An aspartate sits in a surface loop of bacterial GrpE, the nucleotide exchange factor for the chaperone DnaK, just ahead of a proline and a glycine. Together with a second loop and a few hydrophobic side chains nearby, it forms the site that this nanobody addresses. All structures and effects on binding described here come from computation, and none has been measured.

The target sequence is: MSGEQINTIDQLEQSLMGIAVESWRFSRLFARVVNKLDAGEAGRYVNQLRYFQKKVEESLNASGLKLVNVEGQPFDPGMAASALNIGDFGPDDQLLVDQMVEPIIMGPEGLRKQGTVMLRKVHA

The starting nanobody is: DVQLVESGGGLVQPGGSLRLSCAASGFTLYRYVAGWFRQAPGKEREFIGAIMALSASTYYAVSEKGRFTISRDNSKNTLYLQMNSLRPEDTAVYYCAARTPVGGKTRPPENYDYWGQGTLVTVSS

Modelled complex:
Amino acid sequence: MSGEQINTIDQLEQSLMGIAVESWRFSRLFARVVNKLDAGEAGRYVNQLRYFQKKVEESLNASGLKLVNVEGQPFDPGMAASALNIGDFGPDDQLLVDQMVEPIIMGPEGLRKQGTVMLRKVHA
Amino acid sequence: DVQLVESGGGLVQPGGSLRLSCAASGFTLYRYVAGWFRQAPGKEREFIGAIMALSASTYYAVSEKGRFTISRDNSKNTLYLQMNSLRPEDTAVYYCAARTPVGGKTRPPENYDYWGQGTLVTVSS
């Protein structure tokens, strides 16, 4: 492969991951809006959301990519996620992932993109 | 054919230094959390520190702060442990290990999927 072909393949992968992240962000926003609707209104939109998420997942899987959500998990320094609010906490605080702002992306040979999270303290 | 192979162990005087290497084959090391452990005779395997997937960020056990440095050369697919100011209590078999950066904690050895065979470091007066 030439250097131009290698750069183009890398650019396509970066673009695919970018689209995946924005699709994920929109899906979460859409889910929050649907959760505020009356039950009679919500059903069709819930089905549309599930279909969209399934198609995004299928397209990513065809390229060997997988979005990983770690919300609710205890935070660990080795987790593939940057915490936007890490400065709000002390070294002895027990933390969990409160919200995933950007998903983690795994490929067939390991991590492809670090996620972004907001943390919160767990009570004793 | 996944392998991690440690090298650089040996006999060193107290106060001395050693650099351990861990060559990875069959997978791309920087896409995993890569870490060092050690095990002294009769003791449990002890976490030393790790370098994060993709980034060069490091995380160390508090007890080893300032004496040990972990680094990674991505072009050689190799993890390093620089050990300075060595003491007799640092005598142990040193292991490198790798894990996926999702789920679980970084310190427990049971969360690591790939392990080397170990290299012996002896610090004797």

Residues are numbered sequentially along each chain, not by an antibody scheme. At the start, the binder's CDR3 meets that aspartate, target D76, through hydrogen bonds from T106, while its P101 and V102 lie against target A80, L111, V68, I104 and M106. CDR1 places R31 and Y32 along the target loop from E109 to R112. CDR2 reaches both loops, with M52 and Y59 at target G78 and P77, and A53 and L54 at target L111. Each candidate is built from the best design so far, the incumbent, and compared with it.

The first candidate combines G103->Y and T106->R in CDR3, and predicted binding is far weaker. Binder G103 only grazes target Q73, whereas T106 hydrogen-bonds to target D76 and the backbone of G78. The candidate cannot be placed reliably, so its contacts are unknown. Arginine might seem a natural partner for aspartate, but it may be too long to replace a closely fitted threonine. Neither substitution is kept.

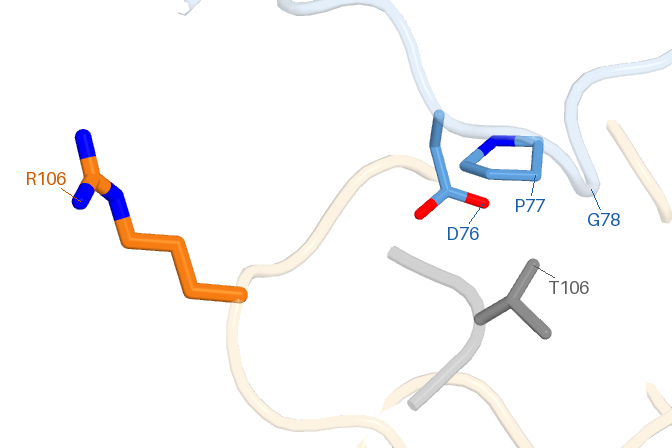
T106->R is overlaid on the earlier pose beside target D76, P77 and G78, with the old side chain gray, the new one orange and the target blue. Each close-up shows one of several predicted models, with close polar atoms joined by dashes; the text goes by what most predictions agree on, which may be fewer bonds.

With G103->F alone, predicted binding is stronger. Where glycine hardly reached target Q73, the phenyl ring rests against V68, V70 and Q73. Covering those valines probably outweighs the loss of a hydrogen bond between binder T28 and target E109. The result also casts suspicion on the arginine in the previous candidate, although tyrosine and phenylalanine are not equivalent. This candidate becomes the incumbent.

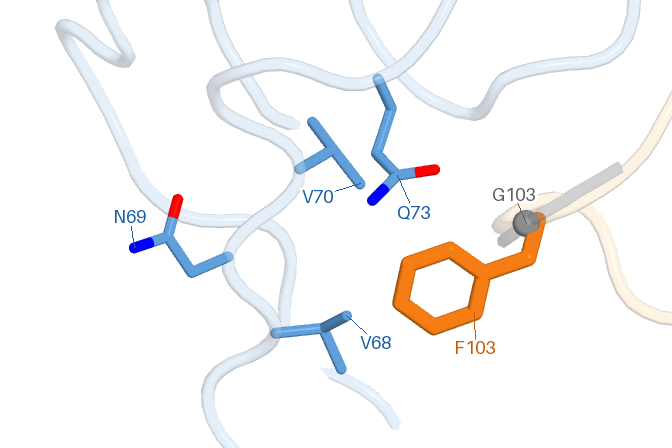
G103->F is shown with target V68, N69, V70 and Q73.

Next door, G104->Q makes predicted binding much weaker. The binder's glycine only brushes target D76, and the glutamine version has no dependable pose, so contacts do not explain the drop. CDR3 may need a backbone turn here that glycine makes most easily.

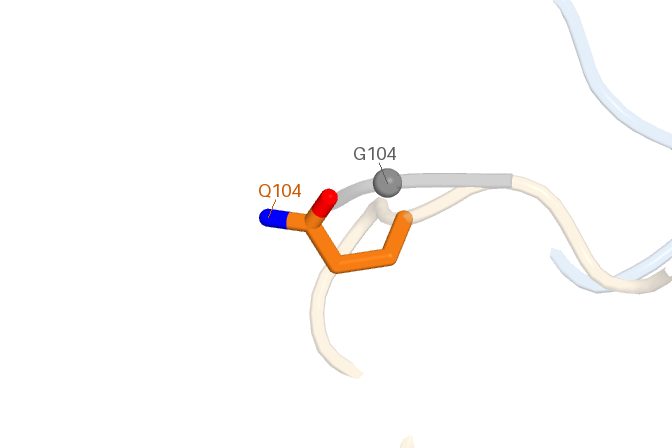
G104->Q is shown with no target residue near enough to draw.

Pairing V33->I in CDR1 with L54->V in CDR2 gives far weaker predicted binding. In the incumbent, V33 sits against target G78, and L54 against target L111 and K113. No convincing complex emerges after the change. Both substitutions look conservative, yet isoleucine could crowd the target's backbone and valine could fall short of its partners; their effects cannot be separated.

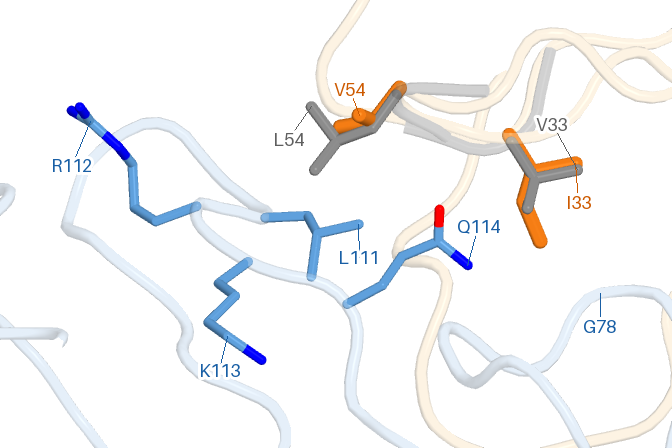
V33->I and L54->V appear with target G78 and L111 through Q114.

For Y32->P in CDR1 with P101->A in CDR3, predicted binding is also far weaker. Binder Y32 normally lies across target E109 and G110, while P101 touches target A80 and L111 and shares a backbone hydrogen bond with A80. The candidate's placement is uncertain. A proline at 32 removes the aromatic ring and constrains the backbone, while alanine at 101 loosens it, so either loop might be reshaped.

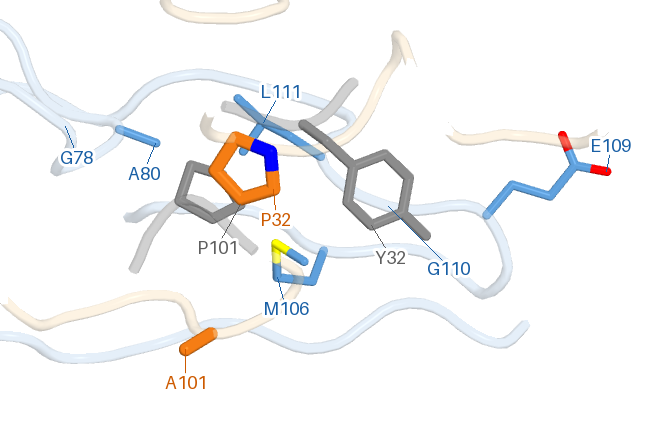
Y32->P and P101->A are overlaid on the earlier pose near target A80, E109, G110 and L111.

R31->I together with K105->Y weakens predicted binding greatly. Binder R31 rests on target G110 and hydrogen-bonds to the backbone of L111 through both its main chain and its side chain. Binder K105, in CDR3, now just skims target D76. Isoleucine cannot supply the side-chain bond, a plausible cost, but without a trustworthy pose the tyrosine remains a suspect too.

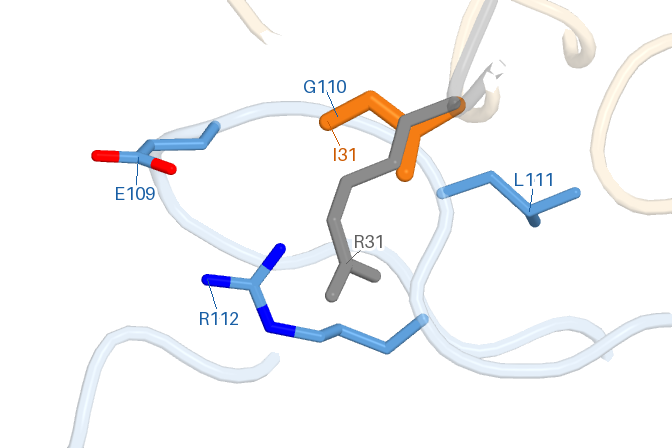
R31->I is superimposed on the earlier pose alongside target E109 through R112.

The candidate carrying R31->D and G104->N has much weaker predicted binding. Binder R31 lies close to the like charge of target R112, so reversing the charge looks attractive on paper. Aspartate, however, is short and cannot donate arginine's hydrogen bond. No reliable complex is found, and since replacing binder G104 beside target D76 has already been costly alone, this says little about the charge reversal itself.

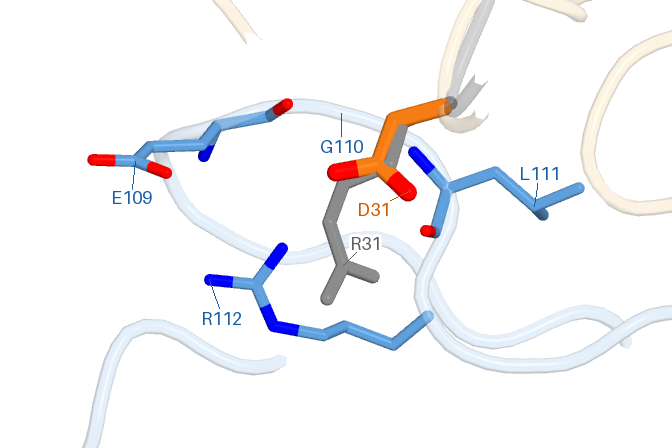
R31->D is laid over the earlier pose with target E109, G110, L111 and R112.

Y32->F with P101->A leaves predicted binding essentially unchanged. Phenylalanine keeps tyrosine's contacts with target E109 and G110, but alanine gives up proline's hold on target A80 and L111. The binder adjusts: V102 takes over the backbone bond to target A80, R99 bonds to the backbone of target G78, and L54 meets target R112, while V102 and F103 leave target V68. Gains and losses apparently balance, which suggests that Y32->P was the main trouble in the earlier pair. The incumbent stays.

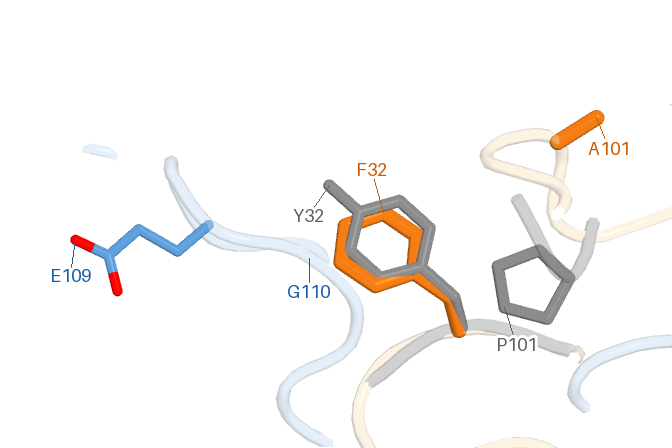
Y32->F and P101->A appear with target E109 and G110, with the old binder overlaid on the new pose.

On its own, R31->T gives weaker predicted binding. Threonine retains the main-chain bond to target L111, touches G110 and L111, and bonds to the backbone of E109. It also removes the like charge near target R112. What disappears is arginine's side-chain bond to the L111 backbone, which seems to be worth more than these gains.

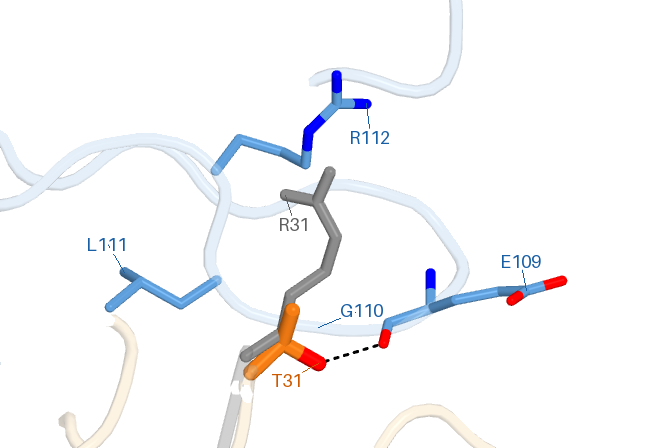
R31->T is shown against the target loop from E109 to R112.

With R31->W, predicted binding is far weaker. Arginine's contacts with target G110 and L111 give way to a complex too uncertain to interpret. A rigid, bulky indole probably cannot follow this loop as a slender, flexible side chain does. Every candidate that replaces R31 has fallen behind, consistent with a need for both reach and a hydrogen-bond donor.

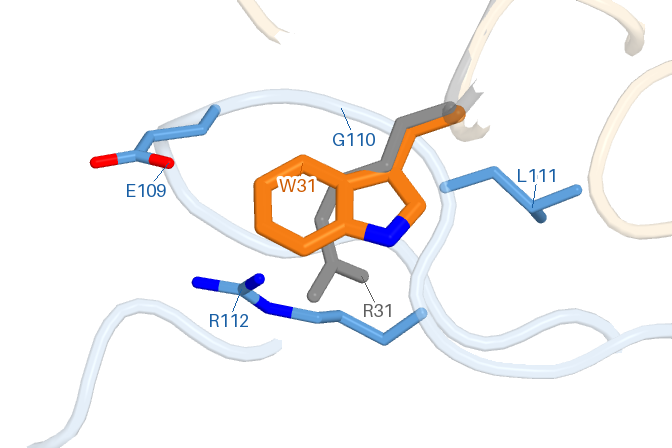
R31->W is drawn with target E109, G110, L111 and R112.

Back in CDR3, P101->F weakens predicted binding. Despite its size, phenylalanine finds no lasting contact to replace proline's with target A80 and L111. Binder Y32 and R99 gain bonds to the target backbone at E109 and G78, and L54 reaches target R112. However, binder V33 leaves target G78, and V102 and F103 leave target V68. Unlike the alanine candidate, this one does not recover the backbone bond to A80, which may explain the difference.

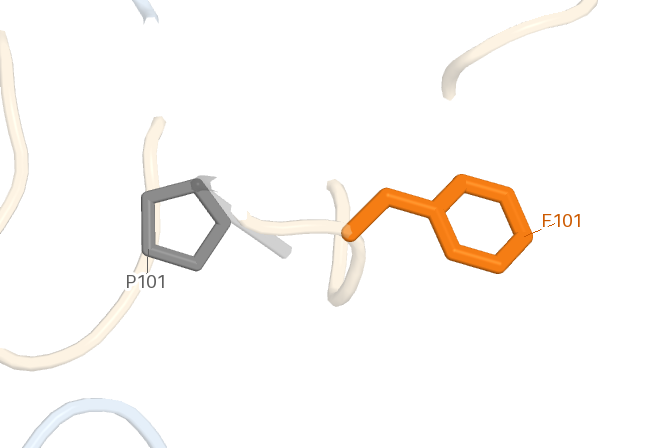
P101->F is shown with the old binder overlaid on the new pose and no target residue within drawing range.

Combining T100->I and P108->R, both in CDR3, makes predicted binding stronger. Neither original residue holds a steady contact with the target. Afterward, isoleucine lightly touches target M106, and arginine still has no consistent partner. These contacts explain little; an effect on the loop's shape is possible, and neither substitution can claim the credit. Both pass into the new incumbent.

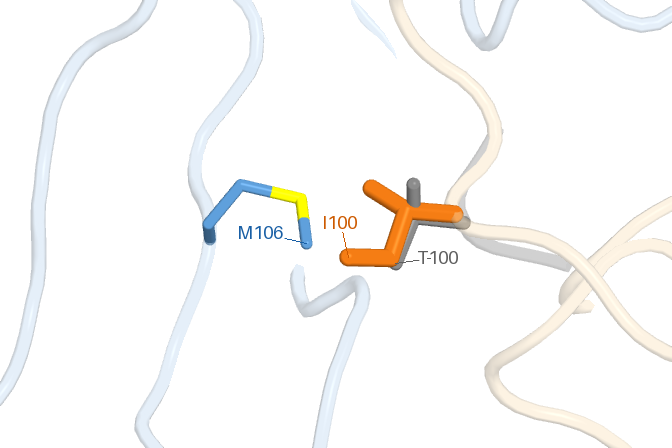
T100->I is shown beside target M106.

In CDR2, A53->S with Y59->F yields weaker predicted binding. Alanine sits snugly against target L111, whereas serine only grazes L111 and A80. Phenylalanine preserves tyrosine's contact with target P77. A polar hydroxyl beside the leucine is the more visible problem, though removing the tyrosine's hydroxyl could also contribute.

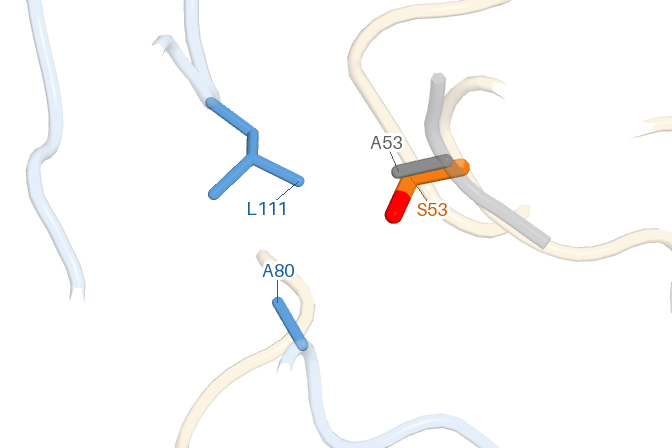
A53->S appears with target A80 and L111.

The single substitution T106->S makes predicted binding far weaker. Serine keeps the main-chain and side-chain hydrogen bonds to target D76 but loses the bond to the backbone of G78, while binder K105 settles against D76. Only a methyl group has been removed. It may orient the hydroxyl or brace the loop, since the contact changes look modest for so large an effect.

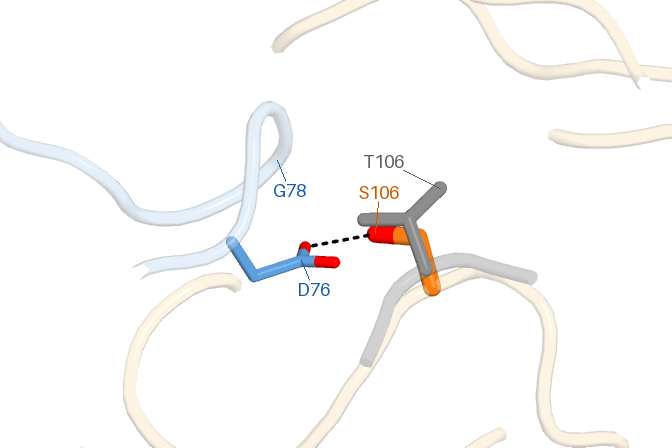
T106->S is shown with target D76 and G78.

After V102->W, predicted binding is weaker. The incumbent's valine makes light contact with target V68, V70, M79 and M106. Tryptophan presses more fully against target V68, I104 and M106, but binder F103 loses its own contact with V68. The neighboring rings probably compete for one hydrophobic patch, so more contact at one position need not help the whole interface.

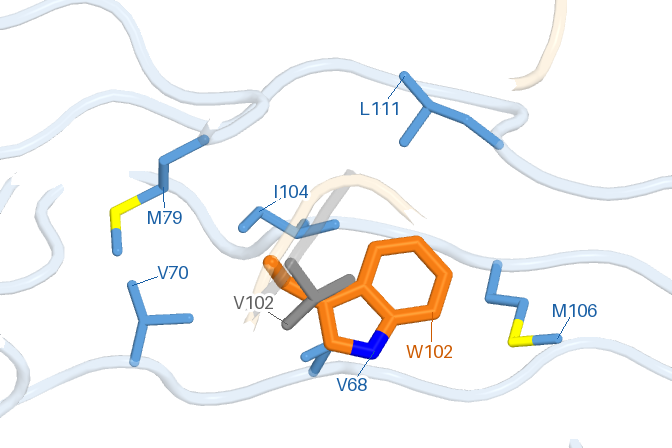
V102->W is drawn among target V68, V70, M79, I104, M106 and L111.

M52->N in CDR2 with I100->E in CDR3 gives stronger predicted binding. Methionine simply lay against target G78, whereas asparagine hydrogen-bonds to the backbone of P77, a suitable job for an amide. Glutamate lies more firmly on target M106 than isoleucine did, presumably using its methylene groups. Elsewhere, binder Y32 gains a bond to the backbone of target G110 and P101 reaches target M106, while R31 loses contact with target E109. Either substitution could drive the gain, and both enter the incumbent.

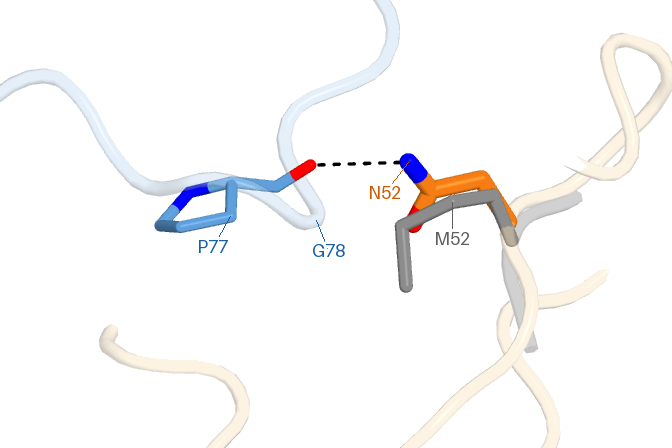
M52->N appears beside target P77 and G78.

With V33->T in CDR1, predicted binding is about the same. Threonine touches target G78 more lightly than valine does, and binder P101 slips off target M106. Threonine's similar size and branching probably make it tolerable, but it brings no advantage and is not kept.

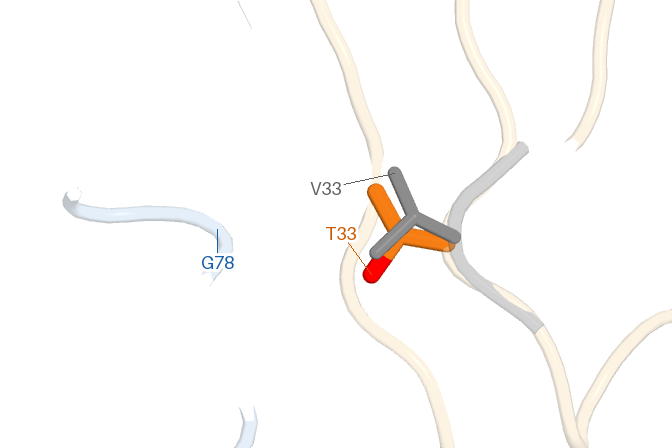
V33->T is shown next to target G78.

The best design overall carries M52->N, T100->E (by way of isoleucine), G103->F and P108->R. Its predicted binding is far stronger than that of the start, although the modelled interface is only moderately certain.

Its sequence is: DVQLVESGGGLVQPGGSLRLSCAASGFTLYRYVAGWFRQAPGKEREFIGAINALSASTYYAVSEKGRFTISRDNSKNTLYLQMNSLRPEDTAVYYCAAREPVFGKTRRPENYDYWGQGTLVTVSS

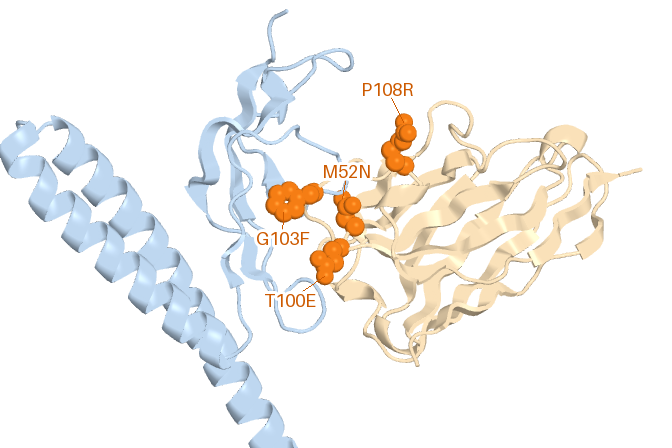
The final complex shows the target in pale blue and the binder in pale orange, with side chains that differ from the start as orange spheres.

Against this target, the predictions favor a binder that hydrogen-bonds closely to both loops, often to their backbone. At target D76, binder position 106 does best as threonine. Its bond to target G78 is absent from the final model, so its advantage over serine may lie in shape. At the other loop, the binder's R31 is preferred for bonding to the L111 backbone despite the nearby target R112, with an aromatic ring at binder position 32 covering target E109 and G110. Binder N52, bonded to the backbone of target P77, is favored in combination with E100.

The predictions also favor hydrophobic cover of the right size. The clearest single gain is binder F103 over target V68, V70 and Q73, with a modest valine beside it at 102. Binder A53, L54 and P101 supply nonpolar surfaces around target L111, and a backbone bond from CDR3 to target A80 appears worth preserving. The changes to avoid are large aromatics at binder positions 31, 101 and 102, and replacement of G104 or T106. Proline at 32 and serine at 53 also look unfavorable, though each appears only alongside another substitution.